The target is the Mth938-like domain-containing protein.

Target sequence: MLTDKPSPKIDDFRFGRIIINNKPYHHDVIIFPDHIKPNWRRKEGHMLYVEDLEEVLAYSPDKLIVGCGTFSKMKVPESTLEILKSKGINVVVQKTQEACKTYNQLKQKSNIVAALHLTC

Starting nanobody, numbered sequentially along the chain: QVQLVETGGGLVQPGGSLRLSCTASGFTVIIKEMTWYRQAPGKQRELVAVIFPIDDVANYTDSVRGRFTISRDNTKNMVYLQMNSLKPEDTAVYYCNVYGNTSWGQGTQVTVSS

The two are predicted to dock like this:
């Protein structure tokens, strides 16, 4: 059987740097229950389209927490939200500092993925 | 006692360059997160660039990415902001600070005008 490794823990978030399980990341990330996708890039840096979330859709989490940046500059179109809802994924969109707190609070309770924009 | 002194501002034409300096005393910049901010008239102070301790990795707001570079000189206990391709919207008073410090220096005025 696979080990009961805990979900990754966000240790700290600063503008442009997130520390997860004591390792720093300086580019956007997606946190899955069993791994971290570093250097997450979107087709348009200020917009989150469903195409940017292919690995999330394949993982099929119960909840996706979206950190939309320190100043909420990354926008999530309604069309993206509708597609995620149609796949049974509950979406929470917050400024990234708050998204980090929400992720840490919920990571042990359900199948949660966090997609985090670290800058604006 | 932490003190931060900003210099290097001035009047420059659009497309021009300036290098700002931040002289720090009361702490050692190499082991600290250092940040440049700016405040335009009538607006809130906003983050411009950050440099993290140890690995010296920098990050920037979208409006300045690719045009501004934050760096430091540990032998002089100084932090710099190299500003290239300046635009009128970069006009502001620029401040440096260290993470956790709530006191501000005088800042240095940057004015980008034809």
């Amino acid at each position: 059987m696979l080990t009961d490794k805990p979900s990754p823990k966000i240790d700290d978030f600063r503008f442009g740097r997130i520390i997860i399980n004591n390792k720093p990341y300086h580019h956007d990330v997606i946190i899955f229950p069993d791994h971290i996708k570093p250097n997450w890039r979107r087709k348009e840096g200020h917009m989150l389209y469903v195409e940017d979330l292919e690995e999330v859709l394949a993982y099929s989490p119960d909840k996706l927490i979206v950190g939309c940046g320190t100043f909420s500059k990354m926008k999530v179109p309604e069309s993206t939200l509708e597609i995620l809802k149609s796949k049974g994924i509950n979406v929470v969109v917050q400024k990234t500092q708050e998204a980090c707190k929400t992720y840490n609070q919920l990571k042990q309770k359900s199948n949660i993925v966090a997609a985090l924009h670290l800058t604006c | 006692q932490v003190q931060l002194v900003e210099t290097g501002g001035g009047l420059v034409q659009p497309g021009g360059s300036l290098r700002l300096s931040c002289t720090a005393s009361g702490f050692t910049v190499i082991i600290k997160e250092m940040t440049w901010y700016r405040q335009a008239p009538g607006k809130q102070r906003e983050l411009v660039a950050v440099i993290f301790p140890i690995d010296d990795v920098a990050n920037y707001t979208d409006s300045v990415r690719g045009r501004f570079t934050i760096s430091r000189d540990n032998t002089k206990n100084m932090v710099y902001l190299q500003m290239n391709s300046l635009k009128p919207e970069d006009t502001a008073v620029y401040y440096c600070n260290v993470y956790g410090n709530t006191s501000w220096g005088q800042g240095t005025q940057v004015t980008v005008s034809s």

Every statement about binding here comes from a computed assessment of a modelled structure, and nothing is measured.

## Round 1: I30S, V57I, A58T

The nanobody takes I30S in CDR1, with V57I and A58T in CDR2. Of the old residues, only V57 has a steady contact, against target H26. The variant is predicted to bind much more weakly, so the starting design remains the current lead. It has no reliable placement on the target. Crowding at H26 by the larger isoleucine is possible, but the mutations cannot be separated.

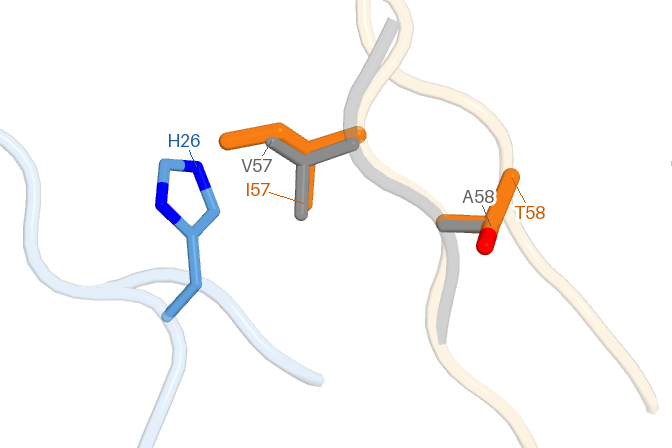
V57I and A58T near target H26, with old side chains gray, new ones orange and target residues blue. Dashes in these pictures mark polar contacts in a single prediction; a bond that most other predictions lack is treated as absent in the text.

## Round 2: E33T, F52L, Y99F

E33T replaces a CDR1 glutamate that forms a salt bridge with target R14. F52L replaces a CDR2 ring lying across target R14, G16, R17 and H26, and Y99F alters a CDR3 tyrosine resting on R14. Together they are predicted to be very damaging. No convincing complex emerges, perhaps because a charge pair and a broad aromatic contact disappear at once.

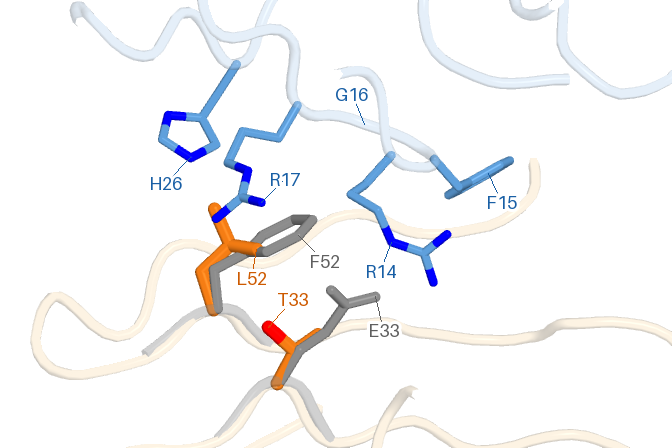
F52L and E33T overlaid on the lead's pose, with target R14 to R17 and H26.

## Round 3: F52E, D55T, V57Y

F52E, D55T and V57Y all fall in CDR2 around target H26, which the binder's F52 and V57 press against and its D55 only grazes. Predicted binding is far weaker. There is no dependable model to inspect, though a glutamate seems a poor substitute for a flat hydrophobic ring, even with target arginines nearby.

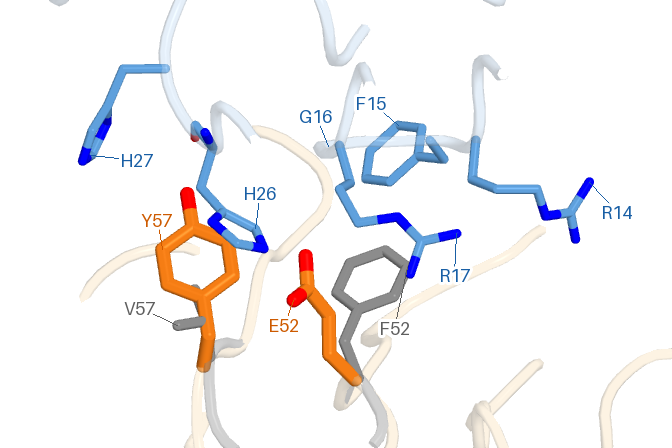
F52E and V57Y overlaid on the lead's pose, with target R14 to R17, H26 and H27.

## Round 4: F52I, D55I, V57A

The same binder residues around target H26 now become aliphatic, through F52I, D55I and V57A. This combination is predicted to bind much more weakly, and its position on the target is uncertain. Hydrophobicity alone probably does not satisfy this patch, where shape may matter as much.

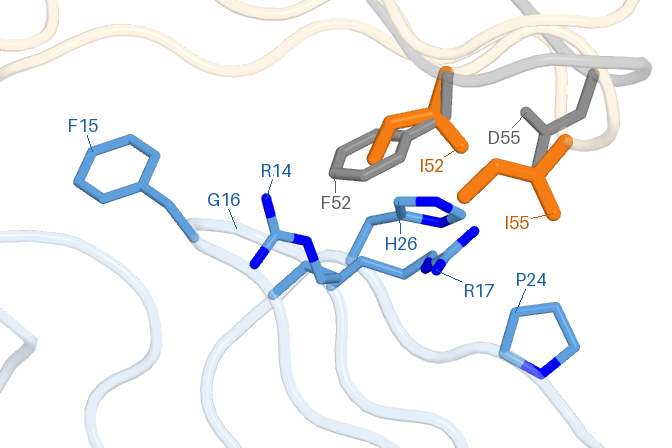
F52I and D55I overlaid on the lead's pose, with target R14 to R17, P24 and H26.

## Round 5: E33W, D55S, V57T

E33W puts an indole in place of the acid paired with target R14, while D55S and V57T put small hydroxyl side chains beside target H26. The predicted damage is severe, and the new contacts cannot be assigned. Tryptophan can stack on arginine but cannot form a salt bridge, which may be part of the cost.

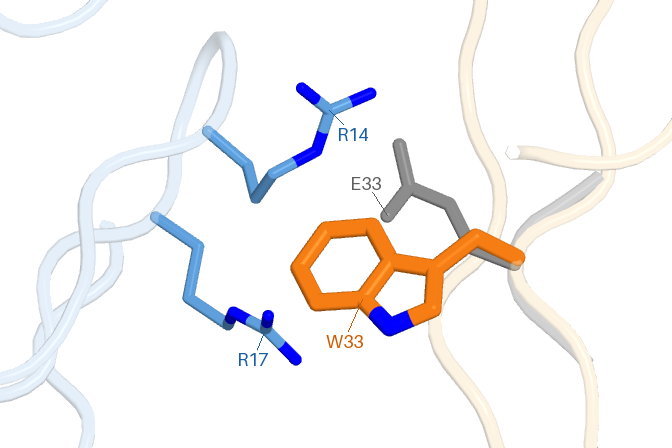
E33W overlaid on the lead's pose, with target R14 and R17.

## Round 6: F52I, V57I

F52I and V57I turn the binder's central ring and a nearby valine, both in contact with target H26, into isoleucines. The pair is predicted to bind far more weakly, with no settled binding mode. A side chain branched close to the backbone may be unable to cover the surface that phenylalanine does, although V57I could also contribute.

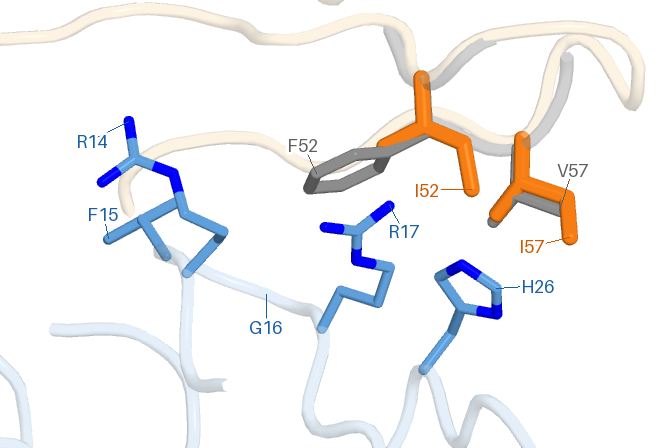
F52I and V57I overlaid on the lead's pose, with target R14 to R17 and H26.

## Round 7: D55S, N59S

D55S changes a residue that brushes target H26. N59S shortens a CDR2 asparagine that lies against target G16 and hydrogen-bonds to the backbone of G16 and H26. The variant is predicted to bind more weakly, though the drop is smaller than in the earlier rounds. Its placement is unreliable, but serine is plausibly too short to bridge those backbone groups.

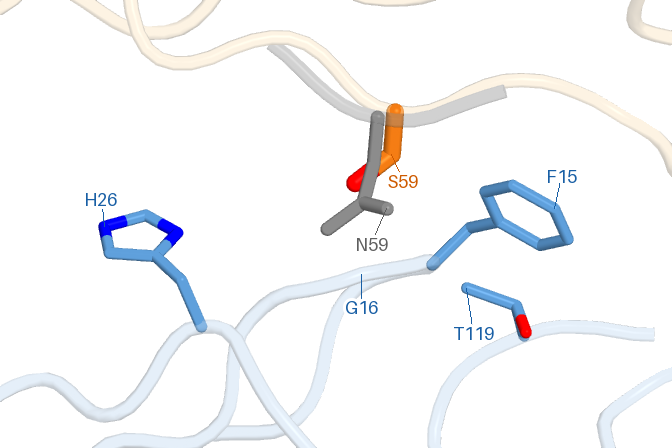
N59S with target F15, G16, H26 and T119.

## Round 8: E33D, P53A

E33D shortens the acid paired with target R14 by one methylene, and P53A replaces a CDR2 proline that has no steady target contact. This design is predicted to bind much more tightly and becomes the current lead, carrying both mutations forward.

Binder D33 now forms salt bridges with both target R14 and R17. Elsewhere, binder Y99 gains packing against target F15 and a hydrogen bond to its backbone, while A53 still makes no steady contact. The shorter acid may sit better between the arginines, and removing proline may let CDR2 adjust, but neither mutation can take the credit alone.

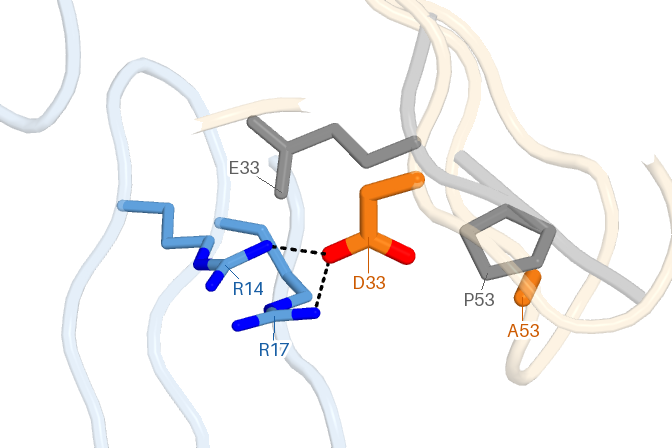
E33D and P53A with target R14 and R17.

## Round 9: D33E, F52D, N59D

D33E lengthens the acid held between target R14 and R17. F52D and N59D put carboxylates in place of the central ring and the amide bonded to the target backbone. The set is predicted to be highly damaging and yields no credible complex. Extra negative charge apparently does not repay the lost packing, and aspartate lacks asparagine's hydrogen-bond donor.

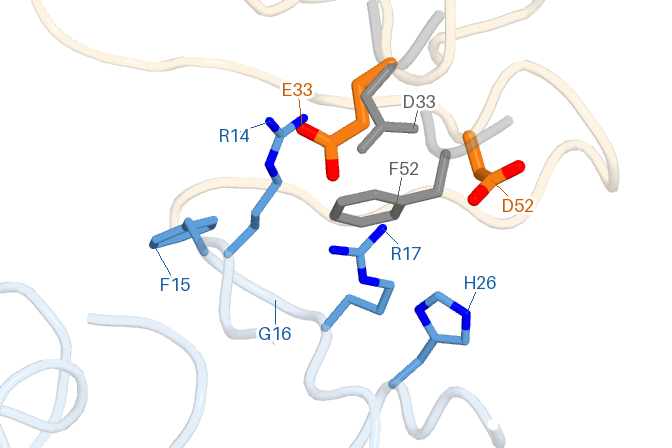
F52D and D33E overlaid on the lead's pose, with target R14 to R17 and H26.

## Round 10: F52D, N59W, Y99Q

F52D, N59W and Y99Q change binder residues that between them cover target R14 to R17 and H26, including hydrogen bonds to the backbone of F15, G16 and H26. Much weaker binding is predicted, and the geometry is unresolved. Losing two rings while forcing a bulky one into a close polar contact probably disrupts too much of the interface.

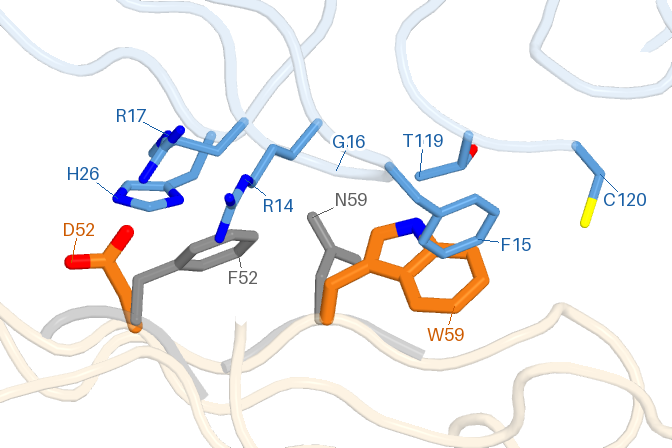
F52D and N59W overlaid on the lead's pose, with target R14 to R17, H26, T119 and C120.

## Round 11: F52I

F52I comes alone this time, replacing the ring that spans target R14, G16, R17 and H26. The single mutation is predicted to be very damaging, and the nanobody no longer finds a well-defined position. Here the loss belongs to position 52. Because target G16 has no side chain, it probably leaves a shallow surface that suits a flat ring better than a branched chain.

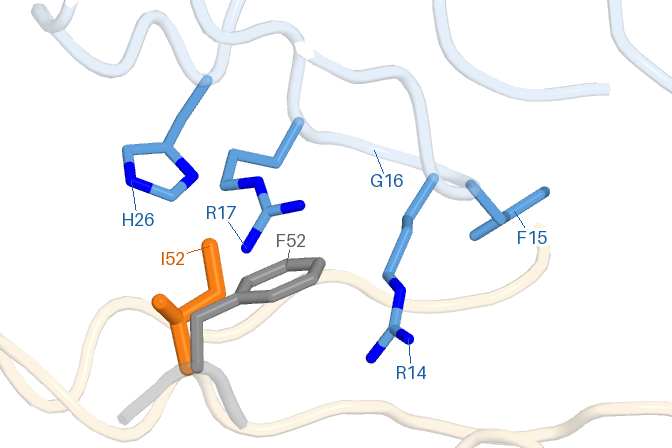
F52I overlaid on the lead's pose, with target R14 to R17 and H26.

## Round 12: D33S, V57I

D33S neutralizes the partner of target R14 and R17, and V57I enlarges the valine on target H26. The variant is predicted to bind far more weakly than the current lead, without a trustworthy arrangement. Lost salt bridges are the natural explanation, but V57I has also appeared in other weakened variants and may share the blame.

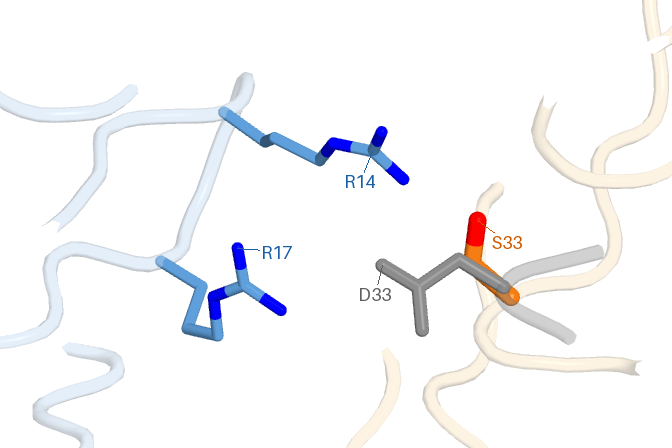
D33S overlaid on the lead's pose, with target R14 and R17.

## Round 13: Y99R

Y99R replaces the CDR3 tyrosine that rests on target R14 and F15 and hydrogen-bonds to the F15 backbone. Predicted binding weakens sharply. Binder R99 still touches target R14, but it loses the F15 contacts and brings a positive charge close to R14 and R17. Repulsion likely compounds the loss of the tyrosine's interactions.

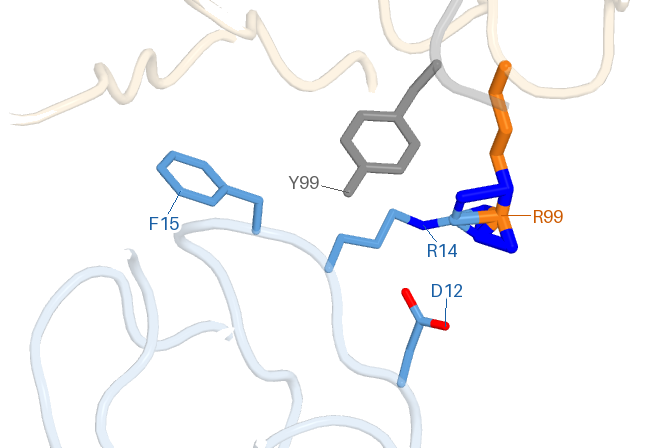
Y99R with target D12, R14 and F15.

## Round 14: F52W

F52W keeps an aromatic side chain over target R14, G16, R17 and H26, and enlarges it. On its own, it is predicted to be strongly damaging. The model is too uncertain to show new contacts, but together with F52I this suggests that the site selects for size as well as flatness.

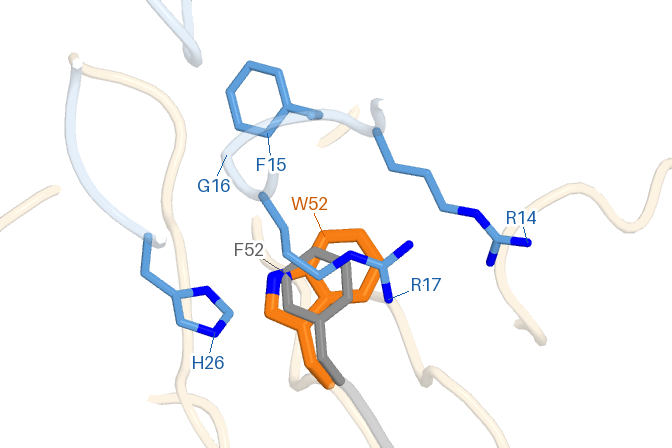
F52W with target R14 to R17 and H26.

## Round 15: F52L, D55G, T102S

F52L replaces the central ring, and D55G removes a side chain that, in the current lead, touches and hydrogen-bonds to target H26. T102S changes a CDR3 residue with no steady contact. The result is predicted to bind much more weakly and has no clear docking position. The CDR2 mutations are the likelier causes, since both alter direct contacts.

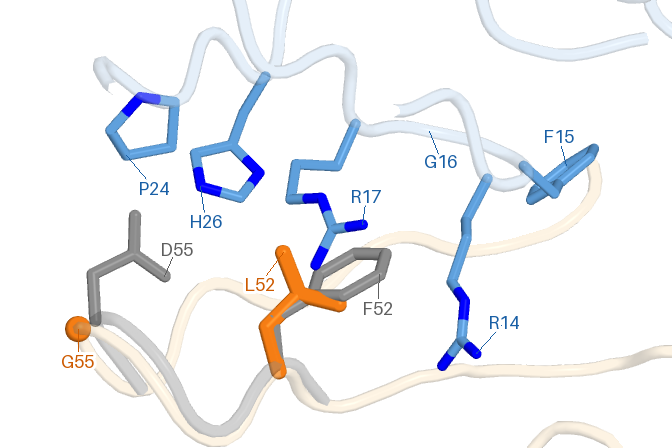
F52L and D55G overlaid on the lead's pose, with target R14 to R17, P24 and H26.

## Round 16: I30S, I31T, D55E

I30S and I31T replace CDR1 isoleucines that make no steady target contact, and D55E lengthens the acid bonded to target H26. The design is predicted to bind more tightly, and all three mutations pass into the current lead.

Binder E55 forms a salt bridge with target R17 and lies against R17, P24 and H26, though without the hydrogen bond to H26. Binder S30 and T31 remain off the interface. Glutamate's longer reach is a plausible reason for the gain, but the CDR1 mutations could act indirectly.

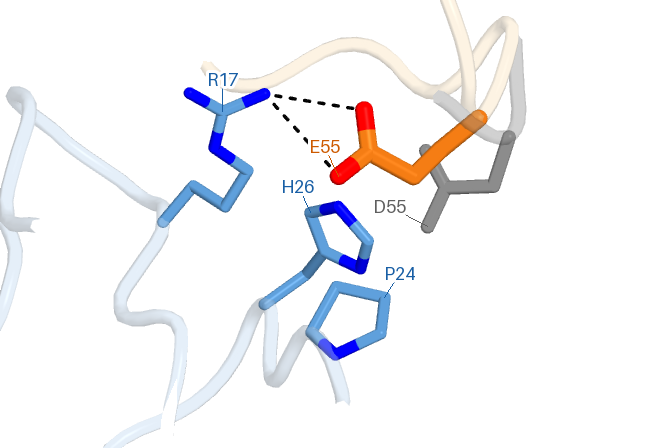
D55E with target R17, P24 and H26.

## Round 17: I54P

I54P places a proline in CDR2, where the isoleucine has no lasting contact with the target. The mutation is predicted to be advantageous and joins the current lead.

The proline makes no steady contact either, but its neighbours change. The backbone of binder A53 now hydrogen-bonds to target R17, and binder E55 gains a hydrogen bond to target H26 while leaving P24. Proline restricts the backbone, so it probably favors a loop shape that presents these groups well.

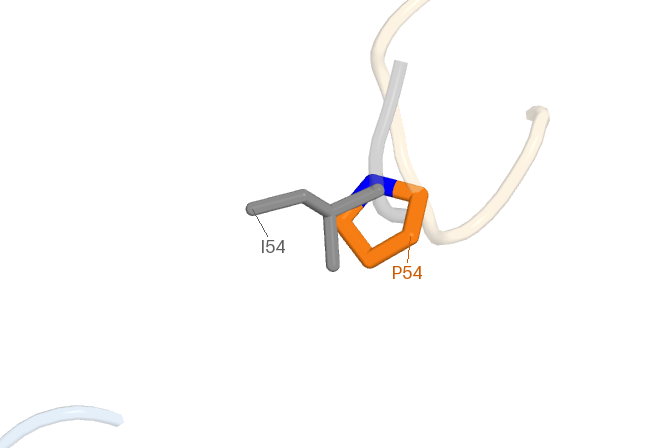
I54P in the binder, with no target residue near enough to be drawn.

## Round 18: E55R, N59D

E55R reverses the charge of the residue engaging target R17 and H26, and N59D makes an acid of the amide bonded to the backbone of target G16 and H26. The pair is predicted to bind far more weakly and is not kept. No reliable complex is available, but either mutation could be responsible: arginine may repel target R17, and aspartate cannot donate a hydrogen bond to a backbone carbonyl.

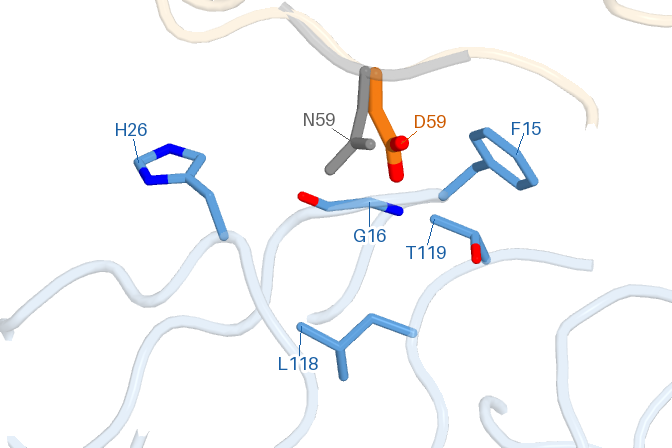
N59D overlaid on the lead's pose, with target F15, G16, H26, L118 and T119.

## What the predictions favor

The best design is the lead from round 17, carrying I30S, I31T, E33D, P53A, I54P and D55E. It is predicted to bind much more tightly than the starting nanobody, and its interface is modelled with confidence.

Its sequence: QVQLVETGGGLVQPGGSLRLSCTASGFTVSTKDMTWYRQAPGKQRELVAVIFAPEDVANYTDSVRGRFTISRDNTKNMVYLQMNSLKPEDTAVYYCNVYGNTSWGQGTQVTVSS

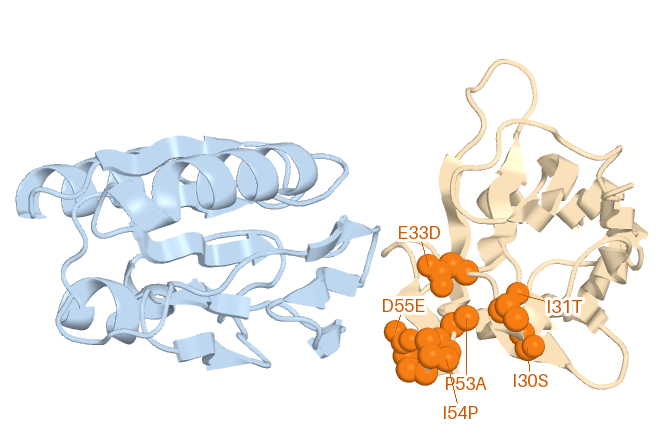
The whole final complex, with the target pale blue, the binder pale orange and side chains that differ from the start as orange spheres.

The predictions favor a binder that meets target R14 and R17 with well-placed acids beside a phenylalanine. Binder D33 pairs with both arginines, and E55 reaches R17 and H26, although each arrived with other mutations. Binder F52 covers target R14, G16, R17 and H26. Every variant replacing it is predicted to bind far more weakly, including isoleucine and tryptophan as single mutations.

Around this centre, the favored design holds the target's backbone, with binder Y99 bonding to F15 and binder N59 to G16 and H26. Binder V57 supplies a small hydrophobic contact with target H26, though it is never changed alone. The framework adds L47 against target F15, T61 against F15 and C120, and D62 against C120. Loop shape seems to count too, since proline at binder position 54 helps without a steady contact of its own.

The predictions argue against positive charge near the target's arginines, most directly at binder position 99, and against changing the size or shape of the ring at 52. With less certainty, because those mutations come in groups, they also disfavor giving up the acids at 33 and 55, the valine at 57 or the amide at 59.